Engineer: The target is a colicin D domain-containing protein from the Pseudomonas syringae group.

Target sequence: MFSVSLGLCKGSSGGAKGNSIAEELTNITQKQLDKKFKHASDFGVVTTKKNPQTLAQYESAIKTHMASTSTAQQGTYGFVKDSKVFFNSNTNNAVVLDASGNFVTGFKLSPGTQQFDNFIKNGVLR

Starting nanobody, numbered sequentially along the chain: QVQLVESGGALVQPGGSLRLSCAASGFTIRNSIMRWYRQAPGKEREWVAGMVVRSGYTSYEDSVKGRFTISRDDARNTVYLQMNSLKPEDTAVYYCNVLLLISYWGQGTQVTVSS

Modelled complex:
Amino acid sequence: MFSVSLGLCKGSSGGAKGNSIAEELTNITQKQLDKKFKHASDFGVVTTKKNPQTLAQYESAIKTHMASTSTAQQGTYGFVKDSKVFFNSNTNNAVVLDASGNFVTGFKLSPGTQQFDNFIKNGVLR
Amino acid sequence: QVQLVESGGALVQPGGSLRLSCAASGFTIRNSIMRWYRQAPGKEREWVAGMVVRSGYTSYEDSVKGRFTISRDDARNTVYLQMNSLKPEDTAVYYCNVLLLISYWGQGTQVTVSS
């Protein structure tokens, strides 16, 4: 029961959190999930083992982040032109979409780091 | 419609204090990063302070650390800038800012520090 470990949704893949435009427009490929799985623990996926079950948990966690009422679009990602950063002020997690809505990456911003302070200052995540 | 309205700017003596307010409407500040900027005559607008409103995490420009404090009142949908130990170089128009889909700015409030 992978979605139970997230604490935000019911079921392994079908929990309803309501519809948000950001979640609806978020495209997540298996290739990109696999590539970025190293950040999955930031989103509450508490294992380092990468398999279809934990990848599904990571995808669900990203979608839960995008659907959260605490998540707002805040700035851009400095490495991707016309990117959109979706920052959750409760978790300090950020999810980055490209201009077409494709999932690029996601990770936690840590208080006291230059990266977080620069993001607060100018809205550019690098 | 997103709107930010600054108030509280005044003429004060060096060493004095002011509290600026930024009242927000059209969105809820709790889920955003709120910022203060200032612009002195003939200079570019510069960042002063920012807050992740929900957590209260703050960051400040070096020249104001220890003198300025950003705070918020969620019930009034308002952020504040408490400015202590004011110096003539703090003279500027102060702007409140939020970055949502686009950047939104208030009209500014004038702070003048002069003998």

Analyst: All structures and binding outcomes here are computed predictions, not measurements.

Engineer: Does L100M, in the binder's CDR3, cost us anything in binding?

Analyst: No, it gains predicted binding and joins the working design. Leucine only grazes target Q73 and Q74, and methionine adds an equally faint contact with target G75. So small a change doesn't explain the gain.

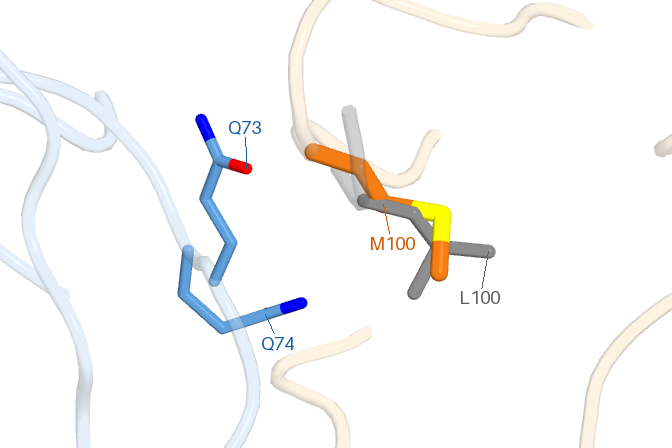
L100M beside target Q73 and Q74, with the old side chain gray, the new one orange and target residues blue. In every panel, a dashed line is a polar contact in that particular model; a bond that most other predictions lack is treated as absent in the text.

Engineer: Claim: the CDR2 mutant S55T binds better than the working design. Agree or disagree?

Analyst: Disagree; it's predicted to be about equal, so S55 stays. Serine has no lasting contact with the target, and threonine, one methyl larger, merely brushes target S89.

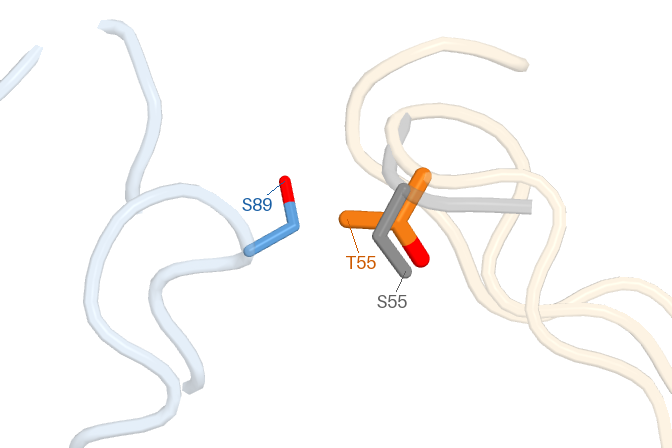
S55T beside target S89.

Engineer: Before I put V52Y on the order sheet, does it hurt binding?

Analyst: Yes, predicted binding suffers badly. This CDR2 valine sits against a hydrophobic patch, target F87, F116 and I120. Tyrosine gives up I120 and hydrogen-bonds to the backbone of target S89. New contacts form nearby, but binder N31 loses its bond to target T69, and binder I33 loses its hold on target Q74 and F87. The large ring probably pushes CDR1 out of place.

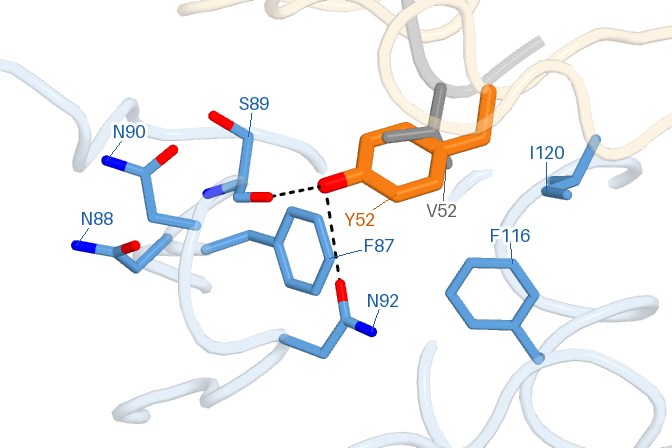
V52Y among target F87, S89, F116 and I120.

Engineer: Does I33L, in CDR1, cost us anything?

Analyst: Yes, the prediction is weaker binding. Isoleucine nestles against target F87, F119 and I120 while its backbone hydrogen-bonds to target Q74. Leucine rests on only Q74 and F119, without that bond, and binder R35 loses its bond to the F119 backbone. The side chains are equal in size, so branching seems to matter.

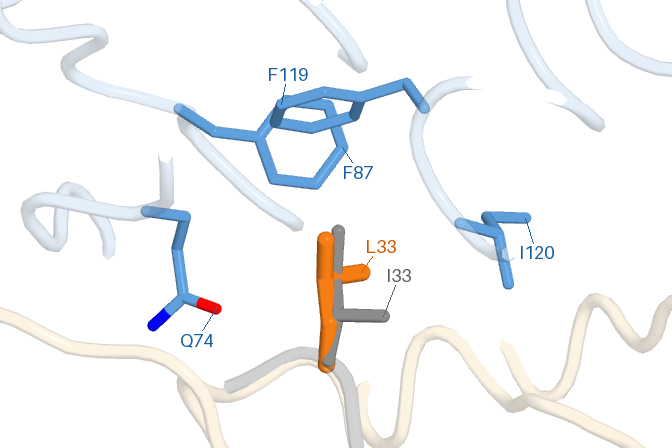
I33L with target Q74, F87, F119 and I120.

Engineer: Claim: I33N improves on the working design. Agree?

Analyst: Disagree; it's predicted to bind far worse, so I33 stays. Asparagine hydrogen-bonds to target Q74 and touches I120, but leaves F87 and F119. Binder R35, V52 and Y57 lose contacts too. A polar amide is probably a poor cover for this greasy surface.

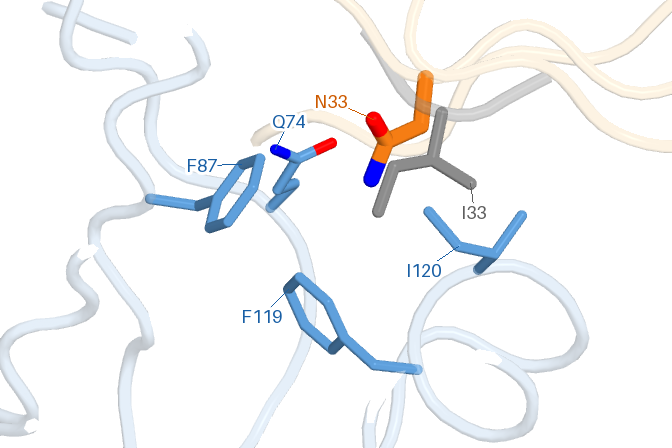
I33N with target Q74, F87, F119 and I120.

Engineer: Before I order G50L, in CDR2, tell me: does it hurt?

Analyst: Yes, modelled binding falls sharply. Glycine lies just within reach of target I120. The leucine mutant has no reliably predicted placement, so its contacts can't be read. My guess is that there is too little room for the side chain.

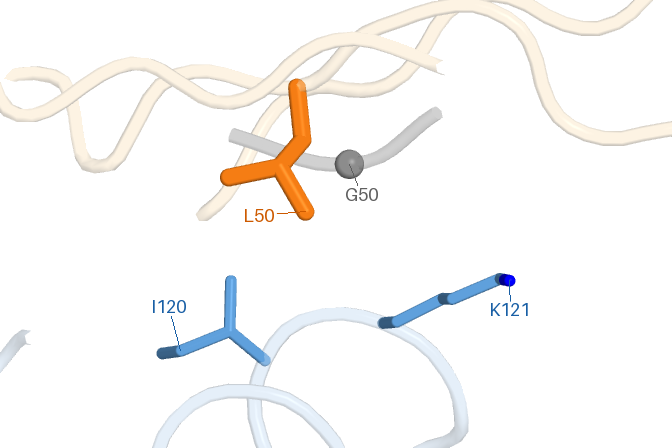
G50L near target I120 and K121.

Engineer: Is there a binding cost to N31F, in CDR1?

Analyst: Yes, predicted binding drops. Asparagine hydrogen-bonds to the backbone of target T69, whereas phenylalanine leans on T69 and S70. Binder R54 also loses its bond to target S89, though binder V52 and S59 gain contacts. The ring may be too bulky for this polar loop, but no single contact clearly accounts for the drop.

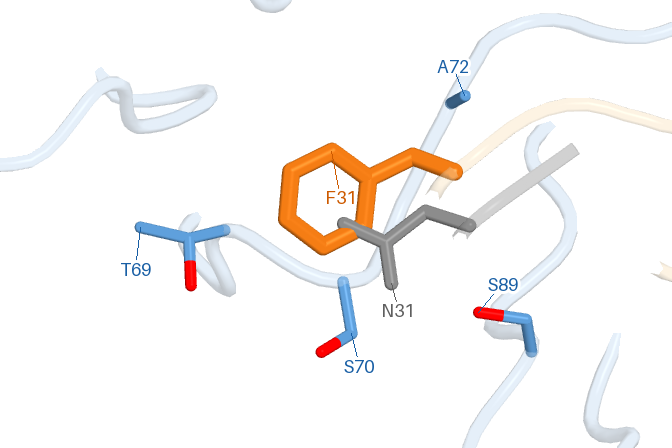
N31F near target T69, S70, A72 and S89.

Engineer: Claim: S32Y, next door, makes a better binder. Agree or disagree?

Analyst: Agree, it's predicted to bind far better, and it joins L100M in the working design. Serine scarcely reaches target Q74, while tyrosine lies against A72 and Q74 on the target's strand. New hydrogen bonds link the binder's N31 backbone to target Q74, and binder S59 to target D117, although binder L101 eases off target Q73. The broad ring likely covers surface that serine leaves bare and steadies CDR1.

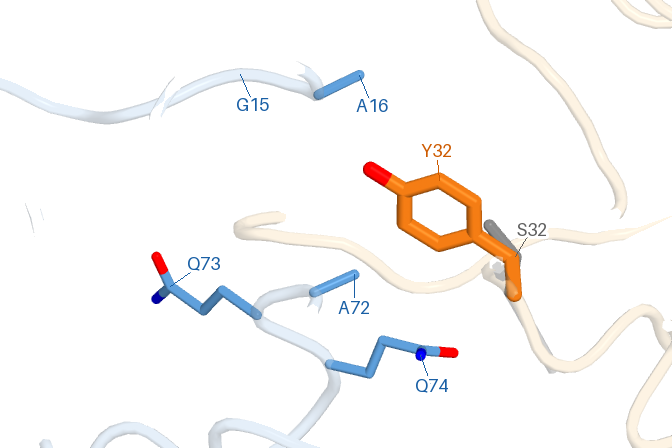
S32Y beside target A72, Q73 and Q74.

Engineer: Before Y57H goes on the order sheet, does it hurt binding?

Analyst: Yes, binding is expected to suffer. This CDR2 tyrosine lies against target P111, F116 and I120, and hydrogen-bonds to target D117 and the G112 backbone. Histidine keeps only P111 and F116 and finds a bond to target N92. Binder V52 also slips off I120. The smaller, more polar ring probably covers the helix less well.

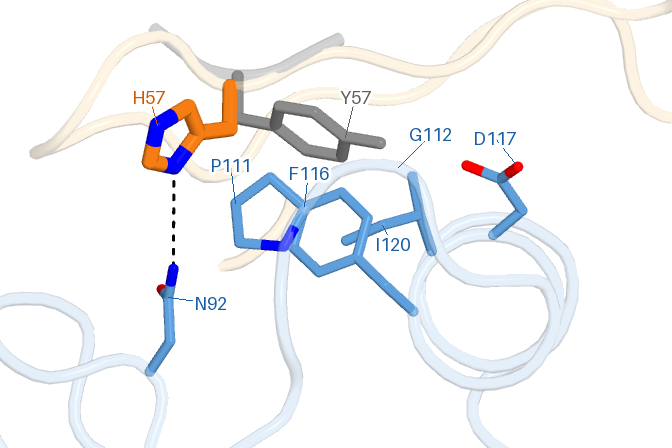
Y57H among target N92, P111, G112, F116, D117 and I120.

Engineer: Does L101T, in CDR3, cost us anything?

Analyst: No cost; predicted binding holds, but without a gain L101 stays. Threonine settles against target Q73, which leucine now only skims, while binder S59 loses its bond to target D117. The position seems tolerant.

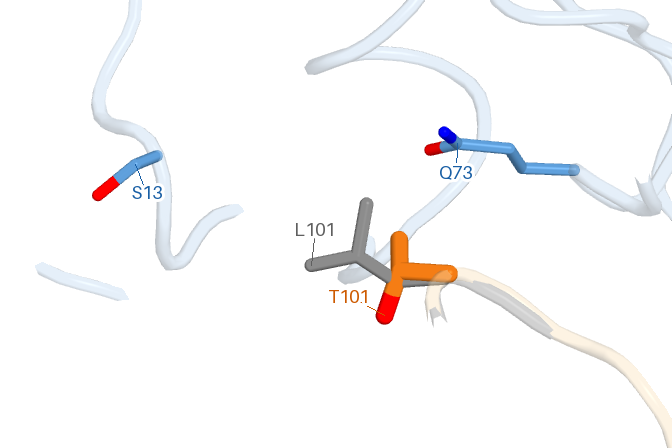
L101T near target S13 and Q73.

Engineer: Claim: the Y57G mutant beats the working design. Agree or disagree?

Analyst: Disagree; its computed binding is worse, so Y57 stays. Glycine keeps only faint contact with target P111 and F116. The binder gains contacts at target S70 and S89, but binder N31, R35 and V52 lose theirs with target T69, F119 and I120, respectively. As with histidine, reduced coverage of the helix is a likely cause.

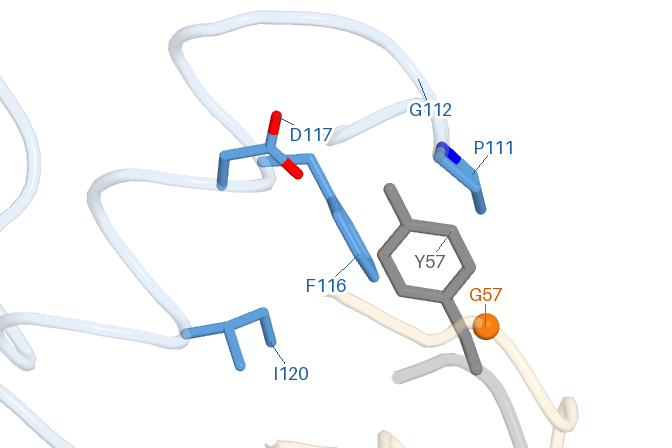
Y57G with target P111, G112, F116, D117 and I120.

Engineer: Before I order G50N, does it hurt binding?

Analyst: Yes, predicted binding weakens, and G50 stays. Asparagine presses on target I120, which glycine hardly meets. Despite gains along the target's strand, binder R35, V52 and S59 lose contacts with target F119, F87 and D117, respectively. Together with G50L, this suggests that a side chain here crowds the helix.

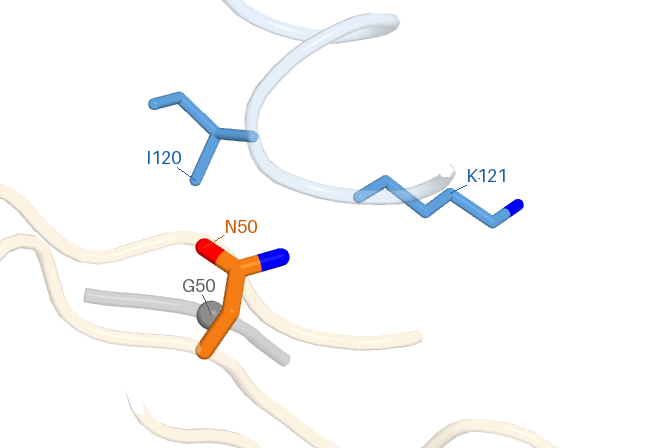
G50N near target I120 and K121.

Engineer: Do we lose any binding with L99I, in CDR3?

Analyst: No, predicted binding improves, and the mutation is carried forward. Leucine touches target G75 and G123, whereas isoleucine rests on target N122. Binder M100 now makes a backbone-to-backbone hydrogen bond with target G75, and binder L101 returns to target Q73. Beta-branched residues favor extended backbones, which may help CDR3 line up with the strand.

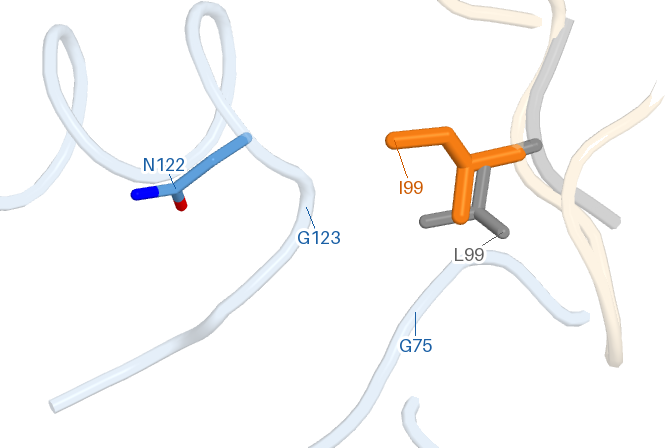
L99I among target G75, N122 and G123.

Engineer: Claim: V52I is a better binder than this working design. Agree?

Analyst: Disagree; the predictions are about level, so V52 stays. Both side chains contact target F87, S89, F116 and I120, so an extra methyl apparently fits where a ring doesn't. Binder Y57 loses its I120 contact and its bonds to target G112 and D117, suggesting that those aren't indispensable.

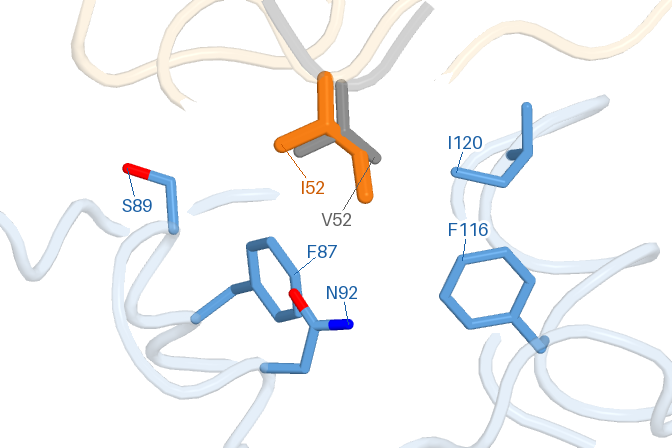
V52I among target F87, S89, F116 and I120.

Engineer: Before I add N31I to the order, does it hurt?

Analyst: No, it's predicted to be essentially neutral, and N31 stays. Isoleucine keeps the backbone bond to target Q74 and trades the T69 bond for contact with target A72. Binder R54 switches its bond from target S89 to N90. Since the T69 and S89 bonds can go without penalty, N31F's trouble is more plausibly its size or shape.

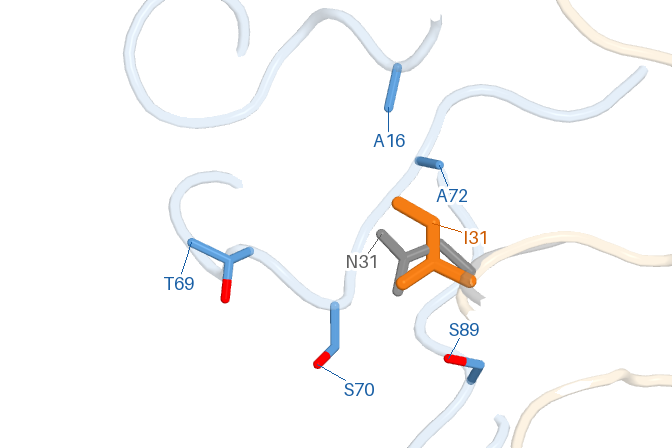
N31I near target T69, S70, A72 and S89.

Engineer: Which design comes out best overall?

Analyst: The one carrying S32Y, L99I and L100M. It's predicted to bind far better than the start, with a confidently modelled interface.

Its sequence: QVQLVESGGALVQPGGSLRLSCAASGFTIRNYIMRWYRQAPGKEREWVAGMVVRSGYTSYEDSVKGRFTISRDDARNTVYLQMNSLKPEDTAVYYCNVIMLISYWGQGTQVTVSS

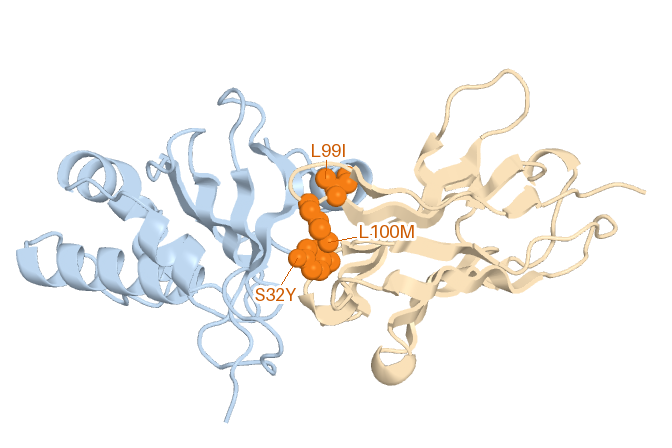
The final complex, with the target pale blue, the binder pale orange and the side chains from S32Y, L99I and L100M as orange spheres.

Engineer: So what does this target want from a binder?

Analyst: The predictions favor closely fitted hydrophobic cover for target F87, F116, F119 and I120. On the binder, that means isoleucine at 33, valine or isoleucine at 52, tyrosine at 57, and glycine leaving room at 50. Binder R35 bonds to the backbone of the target's helix, and every mutant seen to lose its F119 bond fares worse, though R35 itself is untested.

Along the target's A72 to G75 strand, they favor binder tyrosine at 32, isoleucine at 99 and methionine at 100, with backbone hydrogen bonds from CDR1 and CDR3. Binder positions 55 and 101 accept threonine, and 31 accepts isoleucine, without gain. They argue against aromatic bulk at 31 or 52, a polar or differently branched residue at 33, filling the space at 50, and shrinking 57.